The target was the hydrogenase nickel incorporation protein HypA/HybF from Lachnospira.

Target sequence: MHEMSYCVRIVDEAIKAAVDNDIKEVSGVYVEVGEMTACVNELLLKAFSKAKLNTCLENATLHLTNQEVIAFCEDCQKEFKPSRENNYSCPICKGIHSHIVKGRDCVILRIEGE

Starting minibinder sequence: QPRFRLYSVDEDGNRDYLGEVTSMQLPFFLVEAIREEGTLEVERDNKRIRITVRREDGELFVSIEIEDLQ

This is the structural model for those sequences.
């Protein structure tokens, strides 16, 4: 399942962060969900409820914040939000020499626990 | 850079032309199809690729059909 692949990585990264910070039981995991993942938040939460079992995250709540895509136009040297209205191209030069700087992936913002 | 003719296809098979796009722009239209469920046709030269995205019971189903044009 698409969302399960992201959740497995989130759980693995959260466990590493817990160990690195001497957190024995994680109570919360805060994740920024990038628009380009095409993840459905409800499905991501369901996948997490399965992936967390038998880990230090077993009683953790997953908190999600959505992050829109931000791209950088290499010709104009400026960030822009790709949107349907500009055919996902740079709104200044209408060029296609750009890359994604935010919103490509799921990113752990922080974890909480004891 | 390669350009692709892009269409959306409705349930009756009617095509709506979305324009010429590049490989940089194409993933954004695919993300739209994943979120909203739908069918895209991507054409270049004499090939047509039809991509249909559906979700059933939370599972994502993607079908890809490739057709050679004359």
């Amino acid at each position: 399942m698409h969302e399960m692949s992201y959740c497995v990585r989130i759980v693995d990264e959260a466990i590493k962060a817990a160990v690195d910070n001497d957190i024995k039981e994680v109570s919360g995991v805060y994740v920024e969900v990038g628009e380009m993942t095409a993840c459905v938040n409800e499905l991501l939460l369901k996948a997490f409820s399965k992936a967390k079992l038998n880990t230090c995250l077993e009683n953790a709540t997953l908190h999600l914040t959505n992050q829109e895509v931000i791209a950088f136009c290499e010709d104009c040297q400026k960030e822009f939000k790709p949107s349907r209205e500009n055919n996902y191209s740079c709104p200044i030069c209408k060029g296609i020499h750009s890359h994604i700087v935010k919103g490509r992936d799921c990113v752990i913002l922080r974890i909480e626990g004891e | 850079q390669p350009r692709f003719r892009l269409y959306s296809v409705d349930e009756d098979g009617n095509r709506d032309y979305l324009g010429e796009v590049t490989s940089m722009q194409l993933p954004f239209f695919l993300v739209e199809a994943i979120r909203e469920e739908g069918t895209l046709e991507v054409e270049r030269d004499n090939k047509r690729i039809r991509i249909t995205v559906r979700r059933e019971d939370g599972e994502l189903f993607v079908s890809i059909e490739i057709e050679d044009l004359q």

All structures and changes in binding described here were predicted by computation, and none was confirmed by measurement.

The first mutant changed the binder's glutamine 25 to leucine, glutamate 32 to aspartate and glutamate 36 to glutamine, and as a result it gained predicted affinity. Gln25, in the binder's first helix, had hydrogen-bonded to the backbone of target Asn87 and touched Ile96. In a shifted pose, Leu25 lay against target Ala71, Pro82, Ser98 and His99, plausibly a good site for a nonpolar side chain. Asp32 kept a hydrogen bond to target Tyr88 but lost the salt bridge to Arg84 and sat near the like-charged Glu35. The previously idle loop position 36 now hydrogen-bonded to target Arg84. No substitution could be credited alone, and all three entered the parent, the design on which later mutants were built.

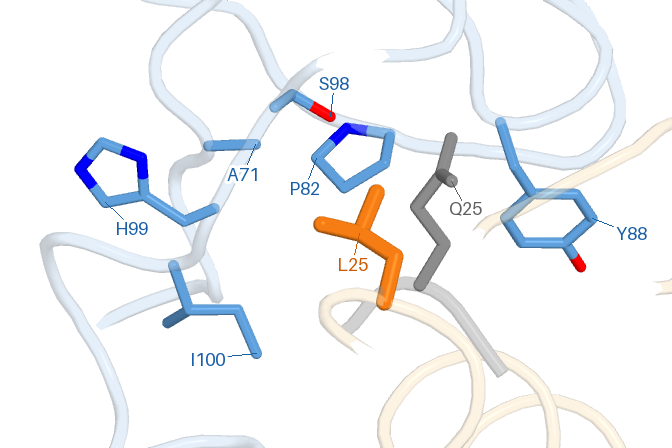
Glutamine 25 to leucine near target Ala71, Pro82, Ser98 and His99, with the old binder laid onto the new pose, the old side chain gray, the new one orange and target residues blue. In every panel, a dashed line is a polar contact in that particular model; the text follows the consensus of the predictions, so the two can differ.

With serine 8 changed to alanine, methionine 24 to serine and glutamine 36 to arginine, the binder was predicted to bind about as before. Position 8 made no steady contact, and Ser24 touched target His99 as methionine had. Arg36 traded the hydrogen bond to target Arg84 for packing beside that like charge, without evident net cost. The parent was kept.

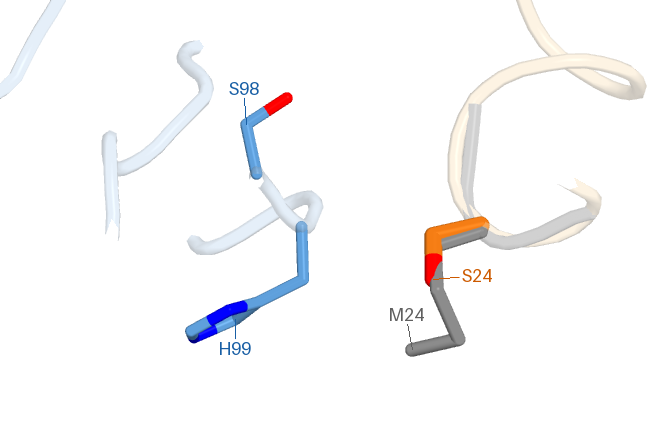
Methionine 24 to serine, with target Ser98 and His99.

Next came methionine 24 to alanine alone, and predicted affinity improved. Both side chains rested on target His99, so the contacts did not explain the gain. Alanine favors helices and has no flexible side chain to immobilize, which may have helped. This mutant became the parent.

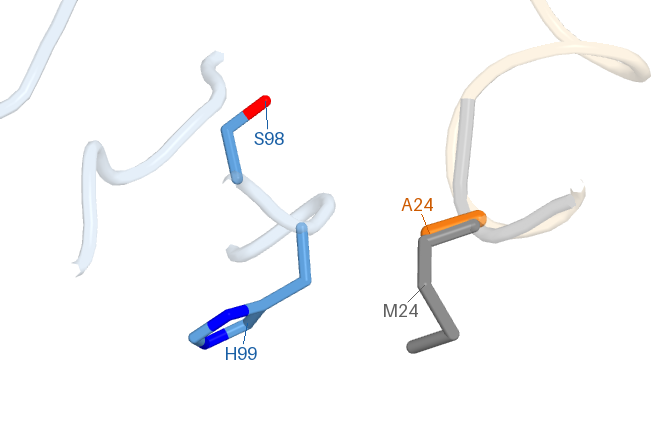
Methionine 24 to alanine, with target Ser98 and His99.

Isoleucine 66 to valine looked like a wash in the calculations. Neither residue, on the binder's fifth strand, made steady contact with the target, and the substitution was not retained.

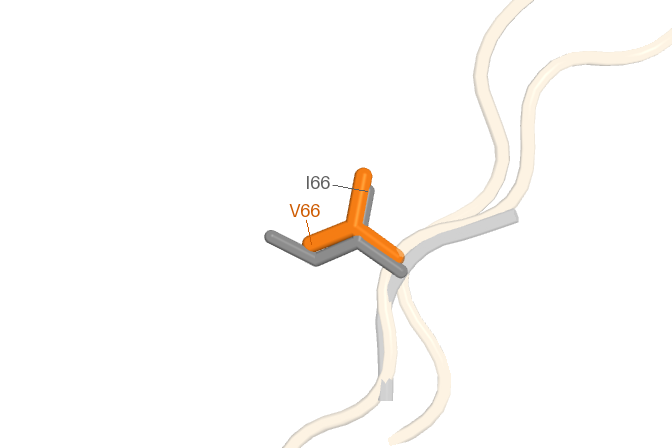
Isoleucine 66 to valine, with no target residue close enough to draw.

Once leucine 25 to isoleucine, phenylalanine 28 to methionine and phenylalanine 29 to leucine were in the sequence, predicted affinity was far lower. Ile25 kept target Pro82 and reached Tyr88 but left Ala71, Ser98 and His99. Phe28 had spanned target Glu35, Met36, Val69, Pro82 and Tyr88, whereas methionine missed Met36 and Pro82. Leu29 still met target Tyr88. Branching near the backbone at 25 and the missing ring at 28 may both have spoiled the fit.

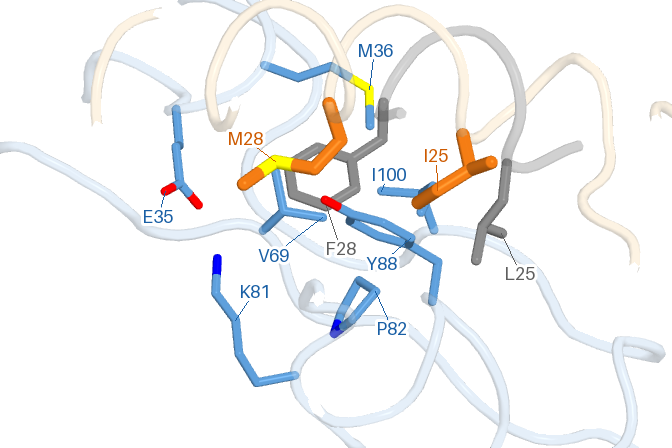
Phenylalanine 28 to methionine and leucine 25 to isoleucine, with target Met36, Val69, Pro82 and Tyr88.

Changing glutamate 20 to leucine, alanine 24 to glutamate and phenylalanine 28 to methionine resulted in a large loss of predicted affinity. Glu24 added a salt bridge to target Arg104 and a hydrogen bond to the backbone of Ile100. However, Leu20 only grazed target Ile96, where glutamate had packed, Met28 again missed target Met36 and Pro82, and binder Leu25 slipped off target Ala71 and His99. The new polar contacts apparently could not offset the other changes.

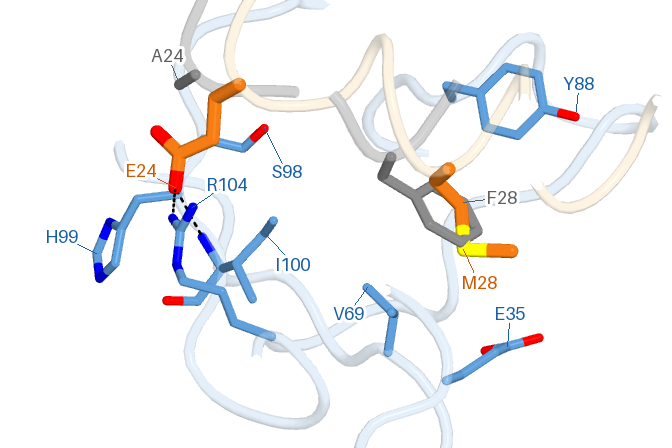
Phenylalanine 28 to methionine and alanine 24 to glutamate, with target Val69, Tyr88, Ile100 and Arg104.

Carrying threonine 22 to proline, the binder was expected to bind far less readily. Threonine had touched target Ile96, and proline added Tyr88 and Ser89, while binder Leu18, Glu20 and Leu25 each lost a contact. Proline restricts the backbone and lacks an amide hydrogen, so it may have distorted the second strand.

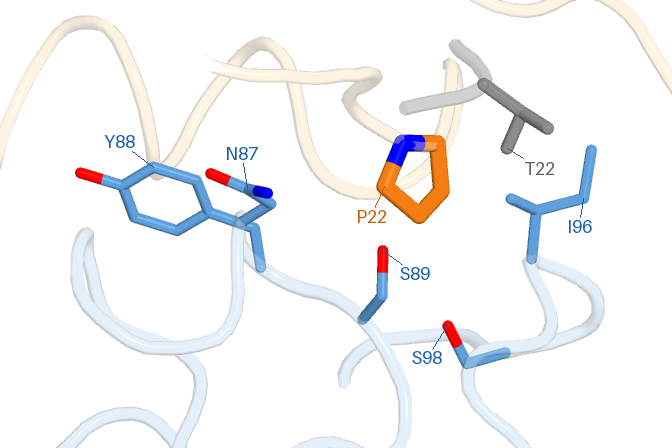
Threonine 22 to proline, with target Tyr88, Ser89 and Ile96.

The next mutant combined threonine 22 to serine, leucine 25 to glutamine and phenylalanine 28 to glutamine, and predicted affinity worsened greatly. No reliable complex emerged, so new contacts could not be read. Polar amides had replaced both hydrophobic side chains around target Pro82, a likely cause.

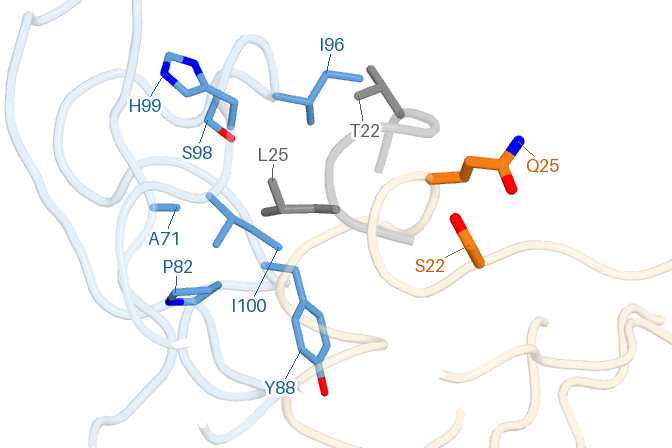
Leucine 25 to glutamine and threonine 22 to serine, laid onto the parent's pose, with target Ala71, Pro82 and Ile96.

Modelled together, glycine 19 to methionine, phenylalanine 28 to tyrosine and arginine 35 to glutamine looked like a major downgrade. Met19 packed against target Asn87 and Tyr88, and Tyr28 kept the ring's contacts while adding hydrogen bonds to target Glu35 and Lys81. But Gln35 gave up the helix's salt bridge to target Glu35, and binder Leu18 lost its backbone hydrogen bond to target Asn87. Either loss could have mattered.

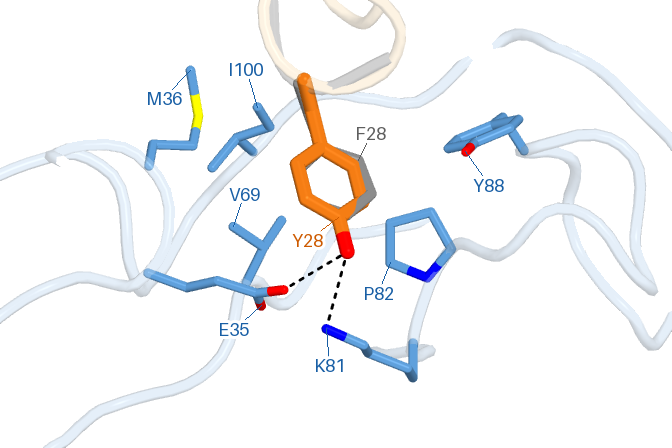
Phenylalanine 28 to tyrosine, with target Glu35, Lys81, Pro82 and Tyr88.

With leucine 25 to phenylalanine, phenylalanine 29 to tyrosine and aspartate 32 to asparagine in place, computed affinity was much lower. The binder could not be placed with confidence. A ring may have been too bulky for leucine's site, and the other substitutions altered two residues that had held target Tyr88.

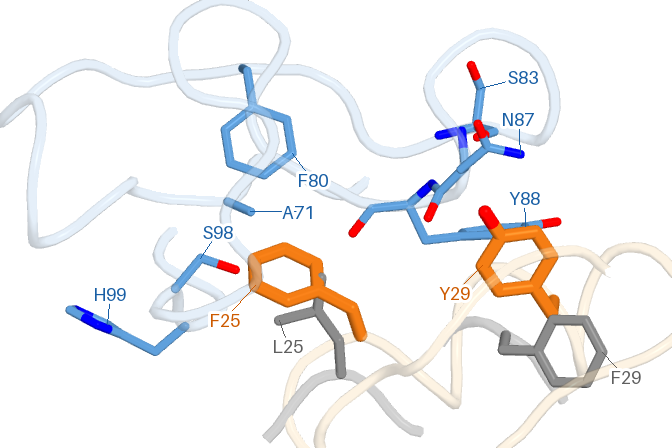
Leucine 25 to phenylalanine and phenylalanine 29 to tyrosine, laid onto the parent's pose, with target Ala71, Tyr88 and His99.

As a result of arginine 3 to methionine, alanine 24 to tryptophan and phenylalanine 28 to asparagine, much predicted affinity was lost. The pose became uncertain. Arg3 had rested on target Ile96 and Ala24 on target His99, where tryptophan might have been crowded, while asparagine was probably a poor replacement for the ring at 28.

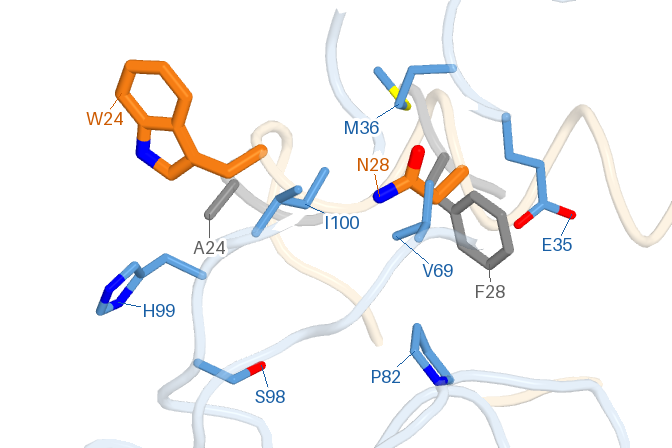
Phenylalanine 28 to asparagine and alanine 24 to tryptophan, laid onto the parent's pose, with target Met36, Pro82 and His99.

Given alanine 24 to leucine, leucine 25 to glutamine and proline 27 to phenylalanine, the binder was predicted to bind much less readily. No dependable pose was found. The substitutions removed leucine's nonpolar packing and added bulk on either side, including where Pro27 had only brushed target Met36, but their effects could not be separated.

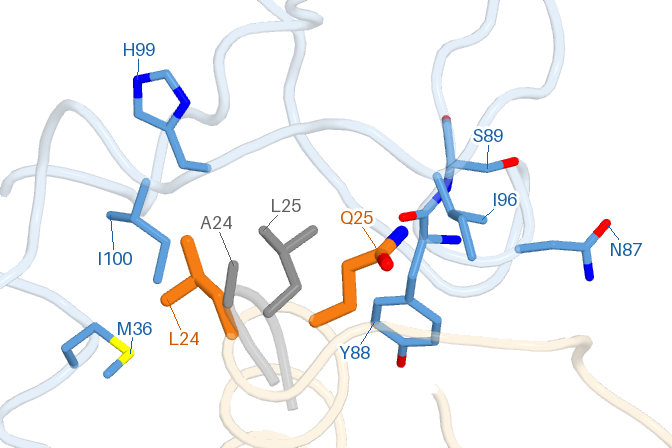
Leucine 25 to glutamine and alanine 24 to leucine, laid onto the parent's pose, with target Tyr88, His99 and Ile100.

Tyrosine 17 to serine, leucine 18 to phenylalanine and glycine 19 to glutamate followed, and modelled affinity worsened sharply. This stretch of the second strand had run beside target Asn87, with Leu18 hydrogen-bonding to it through the backbone and packing against target Arg84. The mutant had no trustworthy pose, perhaps because that close approach was disturbed.

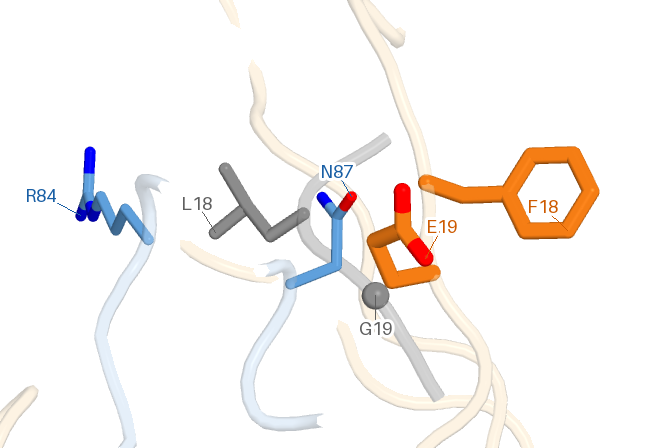
Leucine 18 to phenylalanine and glycine 19 to glutamate, laid onto the parent's pose, with target Arg84 and Asn87.

In the calculations, arginine 3 to tyrosine, phenylalanine 28 to asparagine and phenylalanine 29 to leucine looked like a severe downgrade. Both helix rings that had met target Tyr88 were gone, a plausible reason why no convincing complex formed.

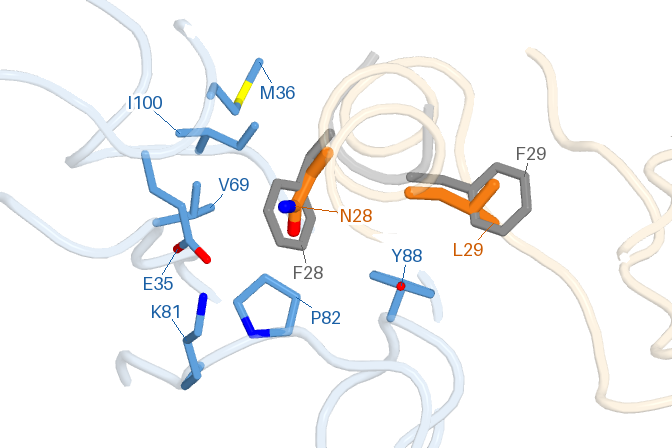
Phenylalanine 28 to asparagine and phenylalanine 29 to leucine, with target Met36, Val69, Pro82 and Tyr88.

Once arginine 3 to leucine was introduced alone, predicted affinity was lower. This first-strand position still touched target Ile96, but binder Glu20 and Thr22 no longer did, and Leu25 left target Ala71. Although binder Gln36 gained a hydrogen bond to target Arg84, the surrounding packing seemed to have loosened. The parent stayed unchanged.

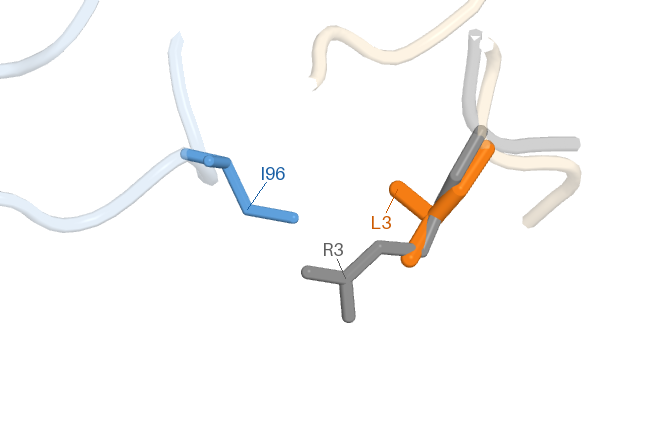
Arginine 3 to leucine, with target Ile96.

Arginine 3 to phenylalanine, threonine 22 to glycine and isoleucine 34 to proline together resulted in a gain of predicted affinity. Phe3 took over arginine's contact with target Ile96, Gly22 scarcely reached it, and position 34 remained out of contact. Binder Glu20 gained a backbone hydrogen bond to target Ser89, while binder Leu6 and Pro27 packed against target Asn87 and Met36, respectively. Some packing was lost, including that of Leu25 on target Ala71. The second strand may have settled better against the target, though no substitution was isolated. All three passed into the new parent.

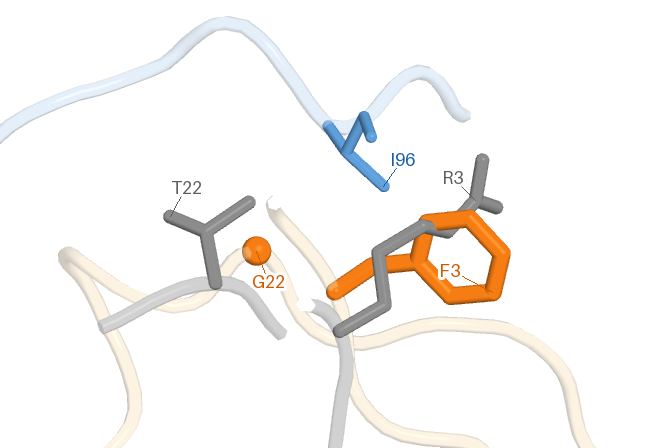
Arginine 3 to phenylalanine and threonine 22 to glycine, with target Ile96.

Bearing leucine 18 to phenylalanine, glutamate 20 to valine and phenylalanine 28 to tyrosine, the binder was expected to bind far less readily. Both strand positions kept their backbone hydrogen bonds, Val20 added packing on target Ile96, and Tyr28 again bonded to target Glu35 and Lys81. The contacts did not account for the drop, although stripping water from the hydroxyl might have been costly in both Tyr28 mutants.

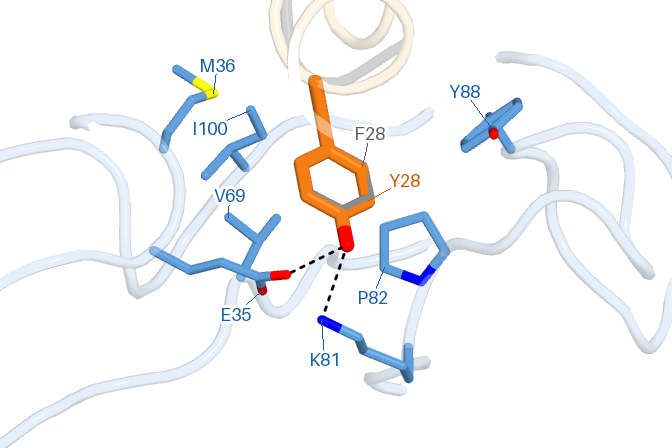
Phenylalanine 28 to tyrosine, with target Glu35, Met36, Lys81 and Tyr88.

Phenylalanine 28 to asparagine was then tried alone, and predicted affinity worsened greatly. This substitution was enough to leave no credible pose, suggesting that a small polar amide could not replace the ring against target Met36, Val69, Pro82 and Tyr88.

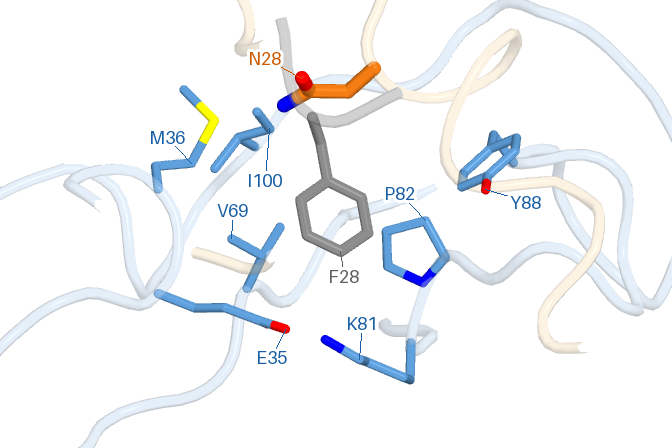
Phenylalanine 28 to asparagine, laid onto the parent's pose, with target Met36, Val69, Pro82 and Tyr88.

When modelled, arginine 35 to tryptophan looked like a steep downgrade. Arginine had packed against target Glu35 and formed a salt bridge with it, and the mutant's placement was unreliable. As with glutamine here, the positive charge was gone, which pointed to that charge pair, though the ring's bulk may also have interfered.

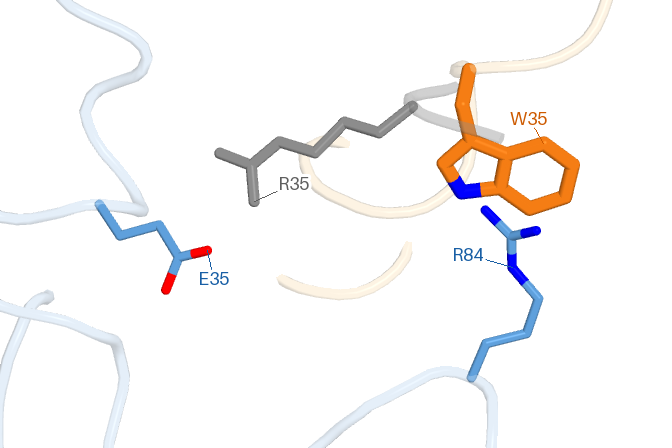
Arginine 35 to tryptophan, with target Glu35 and Arg84.

The best design overall carried Phe3, Gly22, Ala24, Leu25, Asp32, Pro34 and Gln36. Its interface was confidently modelled, and its predicted binding was far better than the starting binder's.

Final sequence: QPFFRLYSVDEDGNRDYLGEVGSALLPFFLVDAPRQEGTLEVERDNKRIRITVRREDGELFVSIEIEDLQ

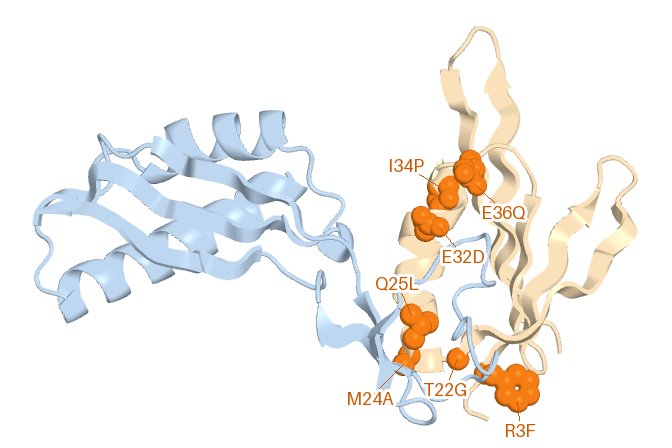
The whole final complex, with the target pale blue, the binder pale orange and side chains that differ from the start as orange spheres.

The predictions favored a binder helix with a hydrophobic center: phenylalanine at 28 against target Met36, Val69, Pro82 and Tyr88, and leucine at 25 against target Pro82, Ser98 and His99. Around it they favored a small alanine at 24 beside target His99 and arginine at 35 paired with target Glu35. In the best design, binder Phe29 and Asp32 held target Tyr88, Gln36 met target Arg84, Phe3 covered target Ile96, and the backbone at 18 and 20 bonded to target Asn87 and Ser89. Of these positions, 24, 28 and 35 had the clearest support from single substitutions.

The predictions argued against proline at 22, leucine at 3, asparagine at 28 and tryptophan at 35. Every mutant that replaced Leu25 or Phe28 also fared far worse, though nearly all carried other substitutions. Extra contacts were no guarantee of higher predicted affinity, and keeping the helix's nonpolar packing and its salt bridge appeared to matter more.